Biochemist: The target is DNA polymerase V from Enterobacterales, possibly just one domain of it: MPRDYEIKGAFLQAISRDGRGRQVVTTGTFQRNLEAVNHIWTLQQCNQWIRREQNMFRELVTDGGENRTYALMNMGYVR

The starting antibody Fv, numbered sequentially along each chain, with H: and L: marking its heavy and light chain residues, is: VH: QVQLQQSRAELARPGASVKMSCKASGYTFAGYEMQWVKQRPGQALEWIGYILPYNSETKNNQKFKDKATLTADKSSSTAYMQLSSLTSDDSAVYYCARNGPGDDYWGQGTTLTVSS VL: DIVLTQSPAILSVTPGDSVSLSCRASQSVGDILHWYQQRSHESPRLLITYASTLQSGIPSRFSGNGSGTDFTLNINSVETEDFGMYFCQQGSSDPVTFGGGTKLEIK

Modelled complex:
């Protein structure tokens, strides 16, 4: 709705590059960017939003915590 | 070792439908999106879309939303693409691909010829 | 749709030559531009991601550069196995699109 651009903006600003050059986002960085624009979400809420709204990003294998890492598919785009 | 084995070449008439397959081995089929790509002779690749076999979630290029239907069978580790209402423009090689971050694997392609 | 225009369409060279292939986007794609090789009668093969990141198993004679709208694939000292088609692909906007390709052929 009116604030959707802030949430997407927080996600886009969380995109960084890993050692293989991939576009990656961690849940923790997304959460911190949301806090900066007055959206106070849990890590779980952040993960739910990413899976729903940025489904071209694939979760990489991690230690199973809620601070997850996602990477963009090569035949994919940021939504 | 990852392998994607696609079904044999198809010959079809205009107006018909065809369903081609892509059998995966060497990895956990359900966990990776399967991409589909069209290539007409001497032309660019066109992205058709993908399916995630785990939950059958799909995303299609809008251009192909009424042309291509993507399905998957987890028990046989096989992805399928059905093309409907065939025309000569559908004559092409079709590839399946597992396009994960940082790597890629491609099937050998399935040639479709549509002729009257 | 973002149109990727590749030039030249055909590039004729002798093994040992160094070449550059161009890909130009109709609007900025940042650096979300990937390069594929396709040899005759083969499936595509990923060479470079994100304009400049060489993929594992790809010879170091391949390199890429560019951002925004103008991208280049470089091949230093072409080898006989390098002849074939080269495509760029953008991952910036829906839908994913590919360039029309450059055919690298023996002179």
């Amino acid at each position: 709705m009116p604030r959707d651009y802030e949430i997407k903006g927080a996600f886009l600003q969380a995109i960084s590059r890993d050692g293989r050059g991939r576009q990656v986002v961690t849940t923790g960085t997304f959460q911190r960017n949301l806090e900066a624009v007055n959206h106070i979400w849990t890590l779980q809420q952040c993960n739910q939003w990413i899976r729903r709204e940025q489904n071209m990003f694939r979760e990489l294998v991690t230690d199973g915590g809620e601070n997850r890492t996602y990477a963009l598919m090569n035949m994919g785009y940021v939504r | 070792q990852v392998q994607l084995q696609q079904s044999r070449a198809e010959l079809a008439r205009p107006g018909a439908s065809v369903k081609m397959s892509c059998k995966a081995s060497g990895y956990t089929f359900a966990g990776y999106e399967m991409q589909w790509v069209k290539q007409r002779p001497g032309q660019a690749l066109e992205w058709i879309g993908y399916i995630l076999p785990y939950n059958s979630e799909t995303k299609n290029n809008q251009k192909f939303k009424d042309k291509a239907t993507l399905t998957a069978d987890k028990s046989s580790s096989t992805a399928y693409m059905q093309l409907s209402s065939l025309t000569s423009d559908d004559s092409a090689v079709y590839y399946c691909a597992r396009n994960g971050p940082g790597d890629d694997y491609w099937g050998q392609g399935t040639t479709l010829t549509v002729s009257s | 749709d973002i149109v990727l225009t590749q030039s030249p369409a055909i590039l004729s060279v002798t093994p040992g030559d160094s070449v550059s292939l161009s890909c130009r986007a109709s609007q900025s794609v940042g650096d979300i531009l990937h390069w594929y090789q396709q040899r005759s009668h083969e499936s595509p093969r990923l060479l470079i991601t994100y304009a400049s990141t060489l993929q594992s198993g790809i010879p170091s004679r391949f390199s890429g550069n560019g951002s925004g709208t103008d991208f280049t694939l470089n091949i230093n000292s072409v080898e006989t196995e390098d002849f074939g088609m080269y495509f760029c692909q953008q991952g910036s906007s829906d839908p994913v699109t590919f360039g029309g390709g450059t055919k690298l052929e023996i002179k």

Structural biologist: All structures and binding changes here come from computer prediction, not from lab measurement.

Biochemist: Does the antibody bind better with leucine in place of H:Gly31 and serine in place of L:Gly91?

Structural biologist: No, it is predicted to bind worse. H:Gly31 in CDR-H1 grazes the target's Arg58, and L:Gly91 in CDR-L3 lies lightly against Leu72 and Gly76 to Val78. The mutant has no reliable docking, so crowding is only a guess, and neither substitution can be singled out.

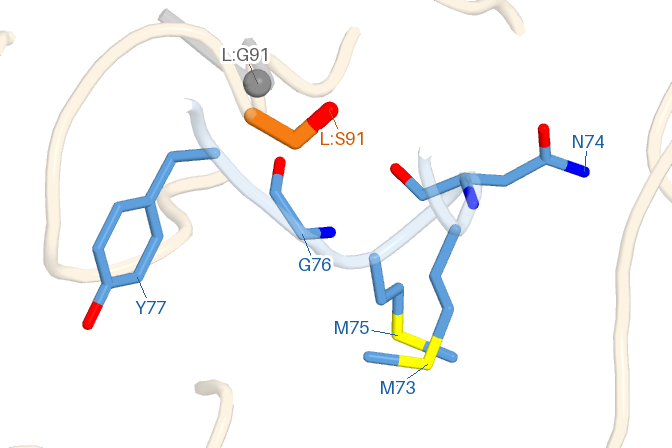
Serine in place of L:Gly91, overlaid on the earlier pose near target residues Met73 to Tyr77, with the old side chain gray, the new orange and the target blue. The close-ups each come from a single predicted structure, whose polar contacts are dashed; the text counts only contacts that most of the models share.

Biochemist: Tell me whether alanine in place of L:Gly91, alone, gains or loses affinity.

Structural biologist: It gains predicted affinity and becomes the parent sequence. Alanine only brushes Asn74, Gly76 and Tyr77. Elsewhere, L:Tyr50 gains a hydrogen bond to Gln23 and L:Thr53 meets Arg20, while two bonds to the Asn74 and Met75 backbone go. The methyl may subtly reseat the light chain.

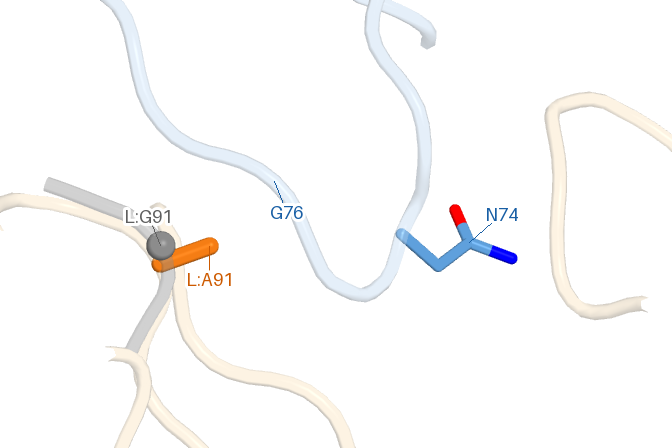
Alanine in place of L:Gly91, beside target Asn74 and Gly76.

Biochemist: Would you expect leucine in place of L:Tyr50 to loosen the hold?

Structural biologist: Yes, the predicted hold loosens greatly, with no dependable pose. This CDR-L2 tyrosine covers Arg17, Gly21, Arg22 and Gln23, and hydrogen bonds to Gln23. Leucine has neither the flat ring nor the hydroxyl that seem to suit this polar patch.

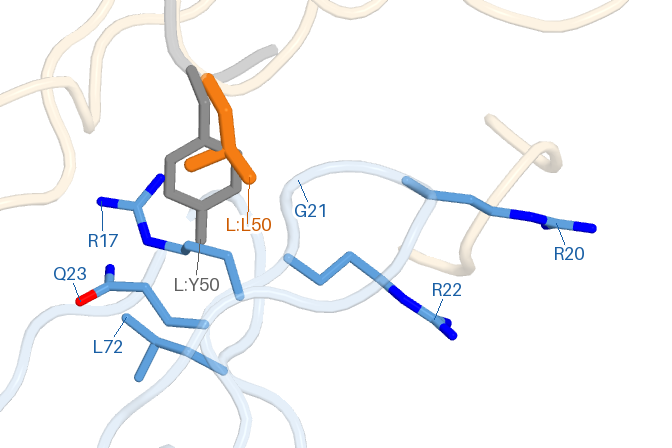
Leucine in place of L:Tyr50, overlaid on the earlier pose near target Arg17 and Arg20 to Gln23.

Biochemist: How would lysine in place of H:Tyr50, with serine in place of L:Thr49, change the interaction?

Structural biologist: It would weaken it sharply, by prediction, leaving the pose uncertain. H:Tyr50 in CDR-H2 hydrogen bonds to Asn55 and rests against Met56 and Met73, whereas framework L:Thr49 only skims Arg20 and Asn74. I suspect the loss of the ring, but the pair is not separated.

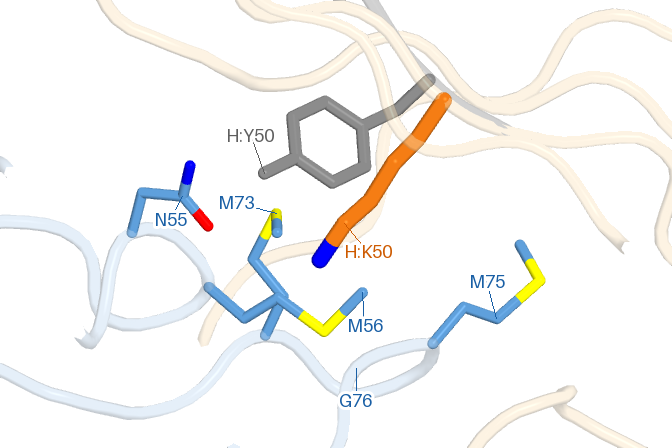
Lysine in place of H:Tyr50, overlaid on the earlier pose near target Asn55, Met56 and Met73.

Biochemist: Is binding better with glutamate in place of H:Tyr32 and aspartate in place of H:Asn99?

Structural biologist: Yes, far better in the prediction, and both enter the parent sequence. H:Glu32 lies against Arg58, as the tyrosine does. In CDR-H3, H:Asn99 contacts Met75 and shares a backbone bond with Asn74. Aspartate keeps the Met75 contact, bonds to the backbone of both, and forms a salt bridge with Arg58. Added negative charge plausibly suits that arginine, though the credit belongs to the pair.

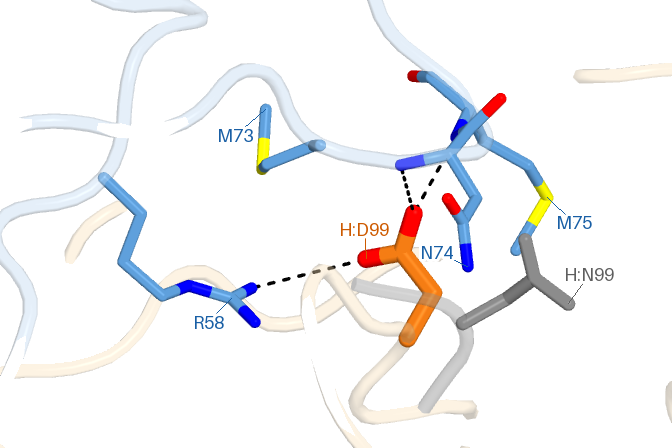
Aspartate in place of H:Asn99, with target Arg58, Asn74 and Met75.

Biochemist: Does glutamate in place of H:Asp99 gain or lose affinity?

Structural biologist: It loses a great deal of predicted affinity. Glutamate still bonds to the Asn74 and Met75 backbone, but leans on Met73 and Asn74 and gives up the Arg58 salt bridge. H:Pro101 loses Arg58 too. The charge is unchanged, so the extra methylene probably spoils the fit.

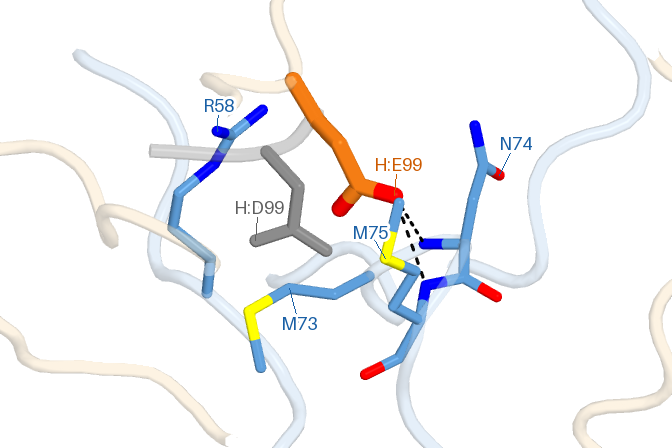
Glutamate in place of H:Asp99, with target Arg58 and Met73 to Met75.

Biochemist: Would threonine in place of H:Arg98, with tyrosine in place of H:Gly100, loosen the hold?

Structural biologist: Yes, the modelled hold is much looser. Threonine removes a positive charge near Arg58 but makes no lasting contact. Tyrosine loses the glycine's backbone bond to Asn74 and hardly reaches Arg58, and the H:Glu33 salt bridge to Arg58 disappears. Either substitution might distort CDR-H3.

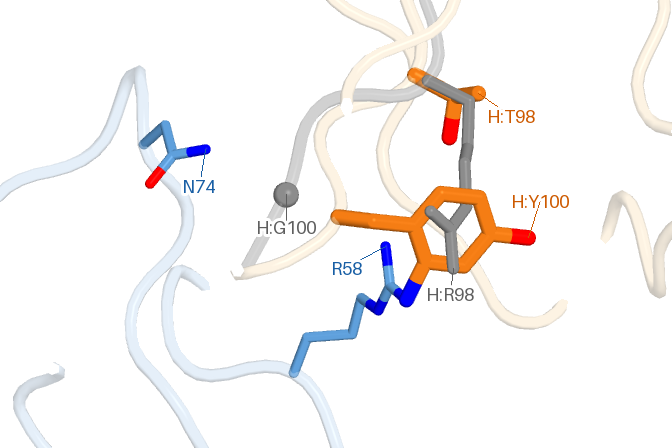
Tyrosine in place of H:Gly100 and threonine in place of H:Arg98, with target Arg58 and Asn74.

Biochemist: How would alanine in place of H:Glu33 change things?

Structural biologist: It is predicted to strengthen the interaction, and joins the parent sequence. Alanine keeps the Met73 contact, yet Arg58 loses its salt bridges to both this position and H:Asp99. Instead, Arg58 bonds to the H:Gly31 backbone and is no longer close to H:Arg98, while H:Leu52 meets Asn55. Perhaps the smaller side chain lets Arg58 settle more comfortably.

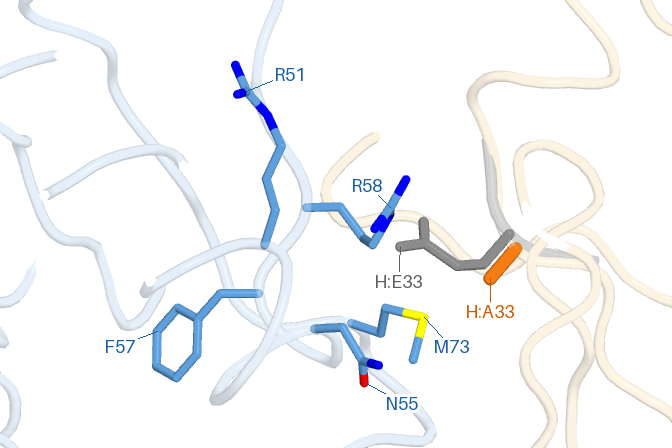
Alanine in place of H:Glu33, with target Asn55, Arg58 and Met73.

Biochemist: Does it bind better with serine in place of H:Asp99 and threonine in place of L:Ala91?

Structural biologist: No, predicted binding is far worse, and the pose shifts. Serine replaces aspartate's bonds to Asn74 and Met75 with just a backbone link to Met75. Threonine now presses against Met75, and H:Gln35 switches its bond from Met75 to Asn74. Either substitution could be unseating this target loop.

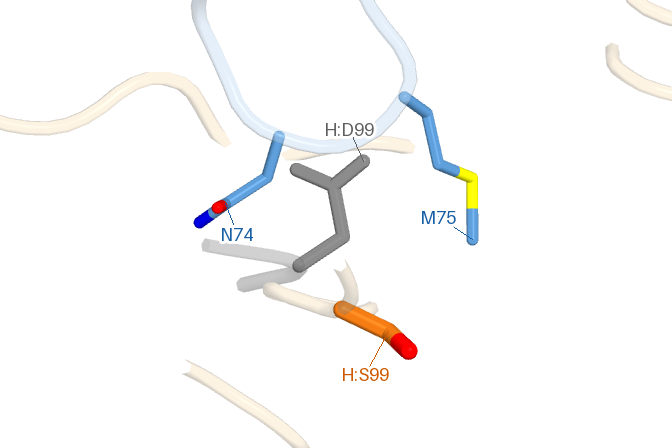
Serine in place of H:Asp99, with the old binder overlaid on the new pose near target Asn74 and Met75.

Biochemist: Tell me whether aspartate in place of H:Glu57 gains or loses affinity.

Structural biologist: Neither; predicted affinity is about the same, so the parent sequence stays. The shorter CDR-H2 side chain loses its hydrogen bond to Asn55, while H:Lys59 picks up Met56. That bond appears dispensable.

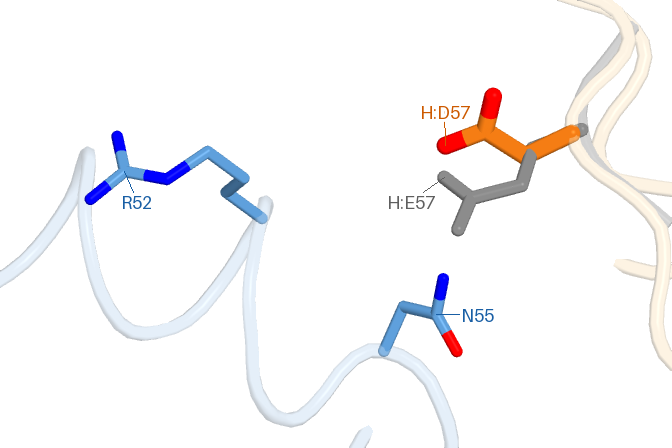
Aspartate in place of H:Glu57, near target Arg52 and Asn55.

Biochemist: Would you expect methionine in place of L:Asp94 to loosen the hold?

Structural biologist: Yes, it loosens markedly in the model. Both side chains lie against Tyr77, but only the CDR-L3 aspartate hydrogen bonds to it. H:Trp47 also loses Tyr77, and H:Tyr50 loses Met73. The polar bond may hold Tyr77 in position for its other partners.

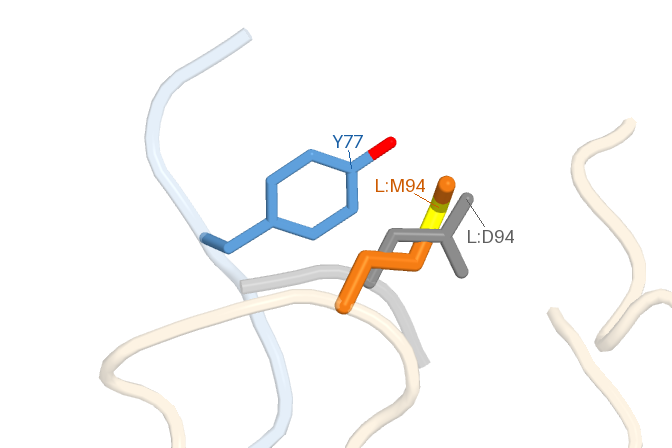
Methionine in place of L:Asp94, beside target Tyr77.

Biochemist: What would leucine in place of H:Ala33 and alanine in place of H:Pro101 do?

Structural biologist: They would weaken the predicted interaction. Leucine touches Met73, just as alanine does. H:Pro101 spans Arg58, Leu60 and Ala71, and its replacement keeps only Ala71 while adding a backbone bond to Arg22. The cost could come from the lost proline surface, bulk at position 33, or both.

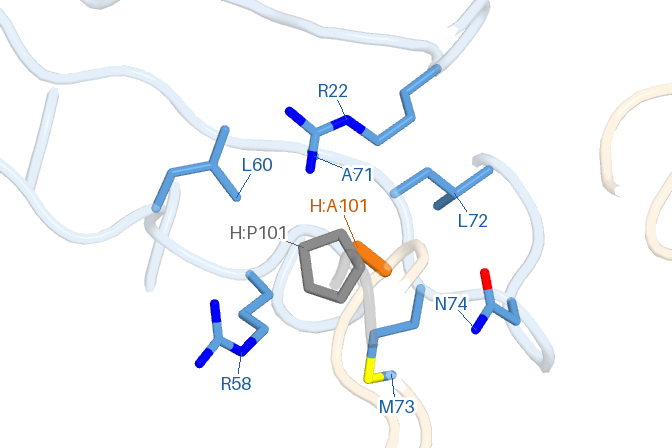
Alanine in place of H:Pro101, with target Arg22, Arg58, Leu60 and Ala71.

Biochemist: Is binding better with isoleucine in place of L:Ser92?

Structural biologist: No, it is computed to be about the same, and serine stays. Either residue only skirts Tyr77, so the added hydrophobic surface has little to meet.

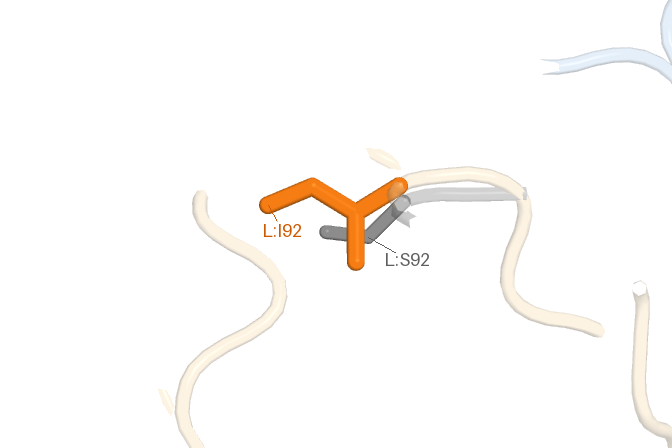
Isoleucine in place of L:Ser92, with no target residue near enough to draw.

Biochemist: With H:Ala33 now present, does glutamate in place of H:Asp99 gain or lose affinity?

Structural biologist: It loses predicted affinity again, though less steeply. The bonds to the Asn74 and Met75 backbone remain, but its packing moves from Met75 to Met73 and Asn74, and H:Gly31 releases Arg58. This parent has no salt bridge there to lose, which again points to length.

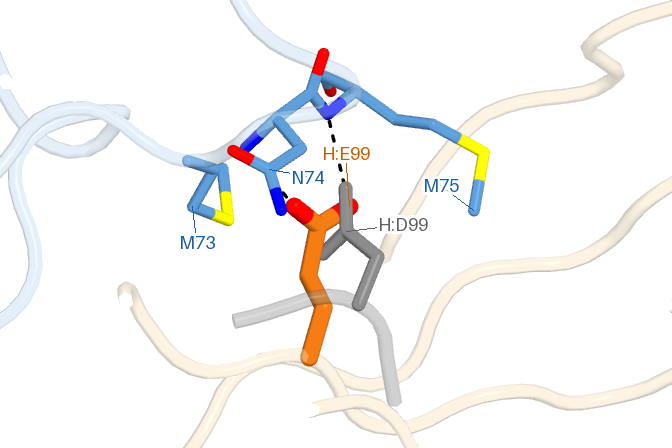
Glutamate in place of H:Asp99, beside target Met73, Asn74 and Met75.

Biochemist: Would histidine in place of H:Glu57, with isoleucine in place of L:Ala91, loosen the hold?

Structural biologist: Yes, it is predicted to loosen. Histidine keeps the bond to Asn55 and also leans against it. Isoleucine fits closely against Asn74, Met75 and Gly76, while H:Trp47 loses Met75 and L:Gln89 loses its bond to Asn74. It may be crowding the loop, but histidine cannot be ruled out.

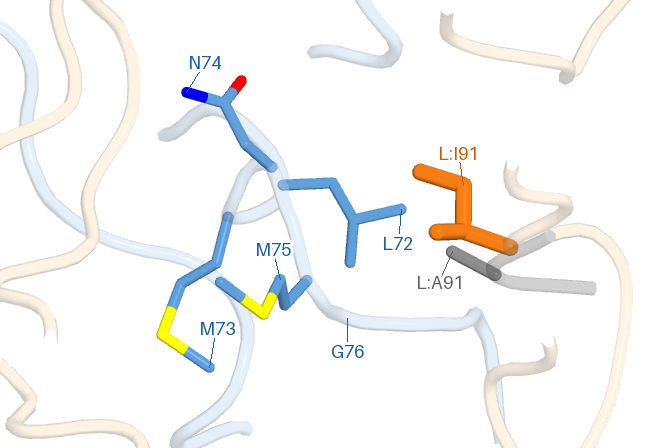
Isoleucine in place of L:Ala91, with target Asn74, Met75 and Gly76.

Biochemist: How would asparagine in place of H:Asp99, restoring the starting residue, change the interaction?

Structural biologist: It would weaken it in the prediction. Asparagine still bonds to the Asn74 and Met75 backbone, and H:Gly100 and H:Gly102 add bonds to Asn74, though H:Trp47 loses Met75. The contacts don't clearly explain the drop. With the size nearly identical, aspartate's charge probably matters.

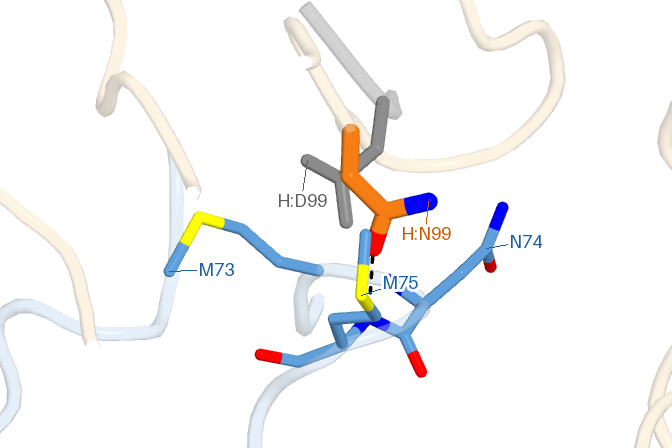
Asparagine in place of H:Asp99, beside target Met73, Asn74 and Met75.

Biochemist: Does it bind better with glutamate in place of H:Leu52?

Structural biologist: No, predicted binding is about the same, so leucine stays. This CDR-H2 position trades contact with Asn55 for a salt bridge to Arg58, and H:Pro101 loses Leu60. The changes may simply cancel.

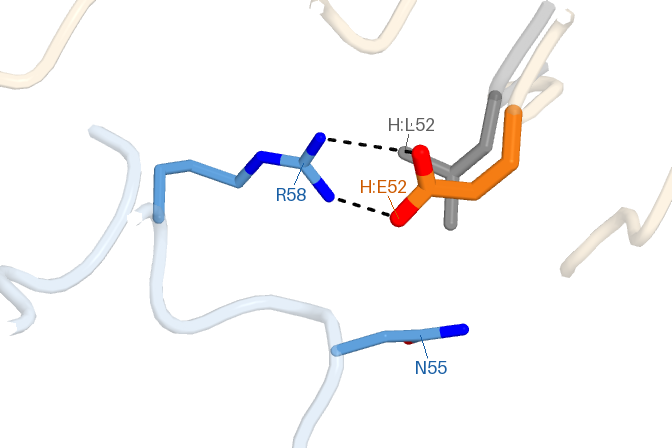
Glutamate in place of H:Leu52, with target Asn55 and Arg58.

Biochemist: Tell me whether tyrosine in place of L:Thr49 gains or loses affinity.

Structural biologist: It loses heavily in predicted affinity. Where threonine skims Arg20 and Asn74, the ring lies against Arg20 and Arg22. But H:Gly31 loses Arg58, H:Pro101 loses Leu60, and H:Arg98 comes near Arg58 again. The bulk may push the heavy chain out of its preferred seat.

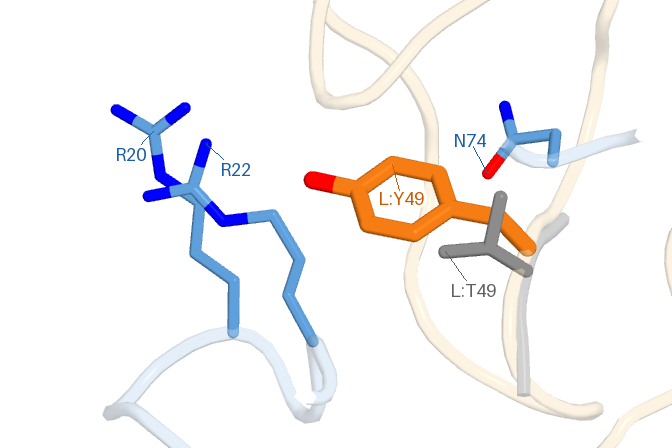
Tyrosine in place of L:Thr49, with target Arg20, Arg22 and Asn74.

Biochemist: Which design comes out best overall?

Structural biologist: The one with H:Glu32, H:Ala33, H:Asp99 and L:Ala91, predicted to bind far better than the start and with a confidently modelled interface: VH: QVQLQQSRAELARPGASVKMSCKASGYTFAGEAMQWVKQRPGQALEWIGYILPYNSETKNNQKFKDKATLTADKSSSTAYMQLSSLTSDDSAVYYCARDGPGDDYWGQGTTLTVSS VL: DIVLTQSPAILSVTPGDSVSLSCRASQSVGDILHWYQQRSHESPRLLITYASTLQSGIPSRFSGNGSGTDFTLNINSVETEDFGMYFCQQASSDPVTFGGGTKLEIK

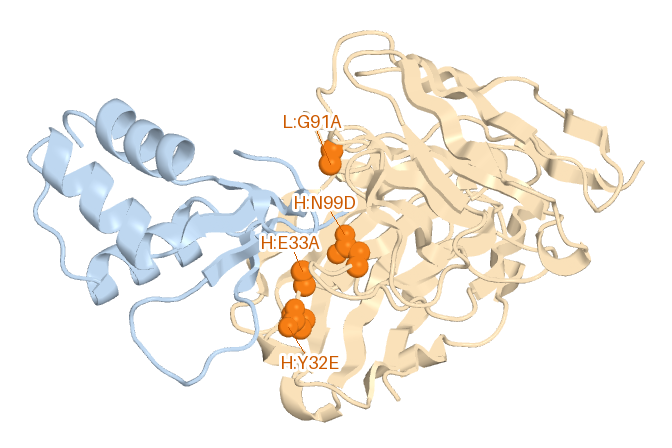
The whole final complex, with the target pale blue, the binder pale orange and the side chains that differ from the start as orange spheres.

Biochemist: So what does this target want from a binder?

Structural biologist: The predictions favor a snug cradle for its Met73 to Tyr77 loop. Met75 sits among H:Val37, H:Trp47, H:Trp106, L:Val96 and L:Phe98, while H:Gln35, H:Asp99 and L:Gln89 bond to the loop's backbone. Position H:99 does best with a short acid, and H:33 and L:91 with alanine.

Around that core, they favor a hydrogen-bonding tyrosine at L:50 over Arg17 and Gly21 to Gln23, and aspartate at L:94 for Tyr77. H:Tyr50, H:Gly100 and H:Pro101 look worth keeping, though each is changed only in a pair. L:92, H:52 and H:57 tolerate the single substitutions tried.

Avoid lengthening or neutralizing H:Asp99 and putting a large ring at L:49, and be wary of bulk at L:91. Nor should you chase salt bridges to Arg58 for their own sake: adding one leaves predicted binding unchanged, and the best design does without them.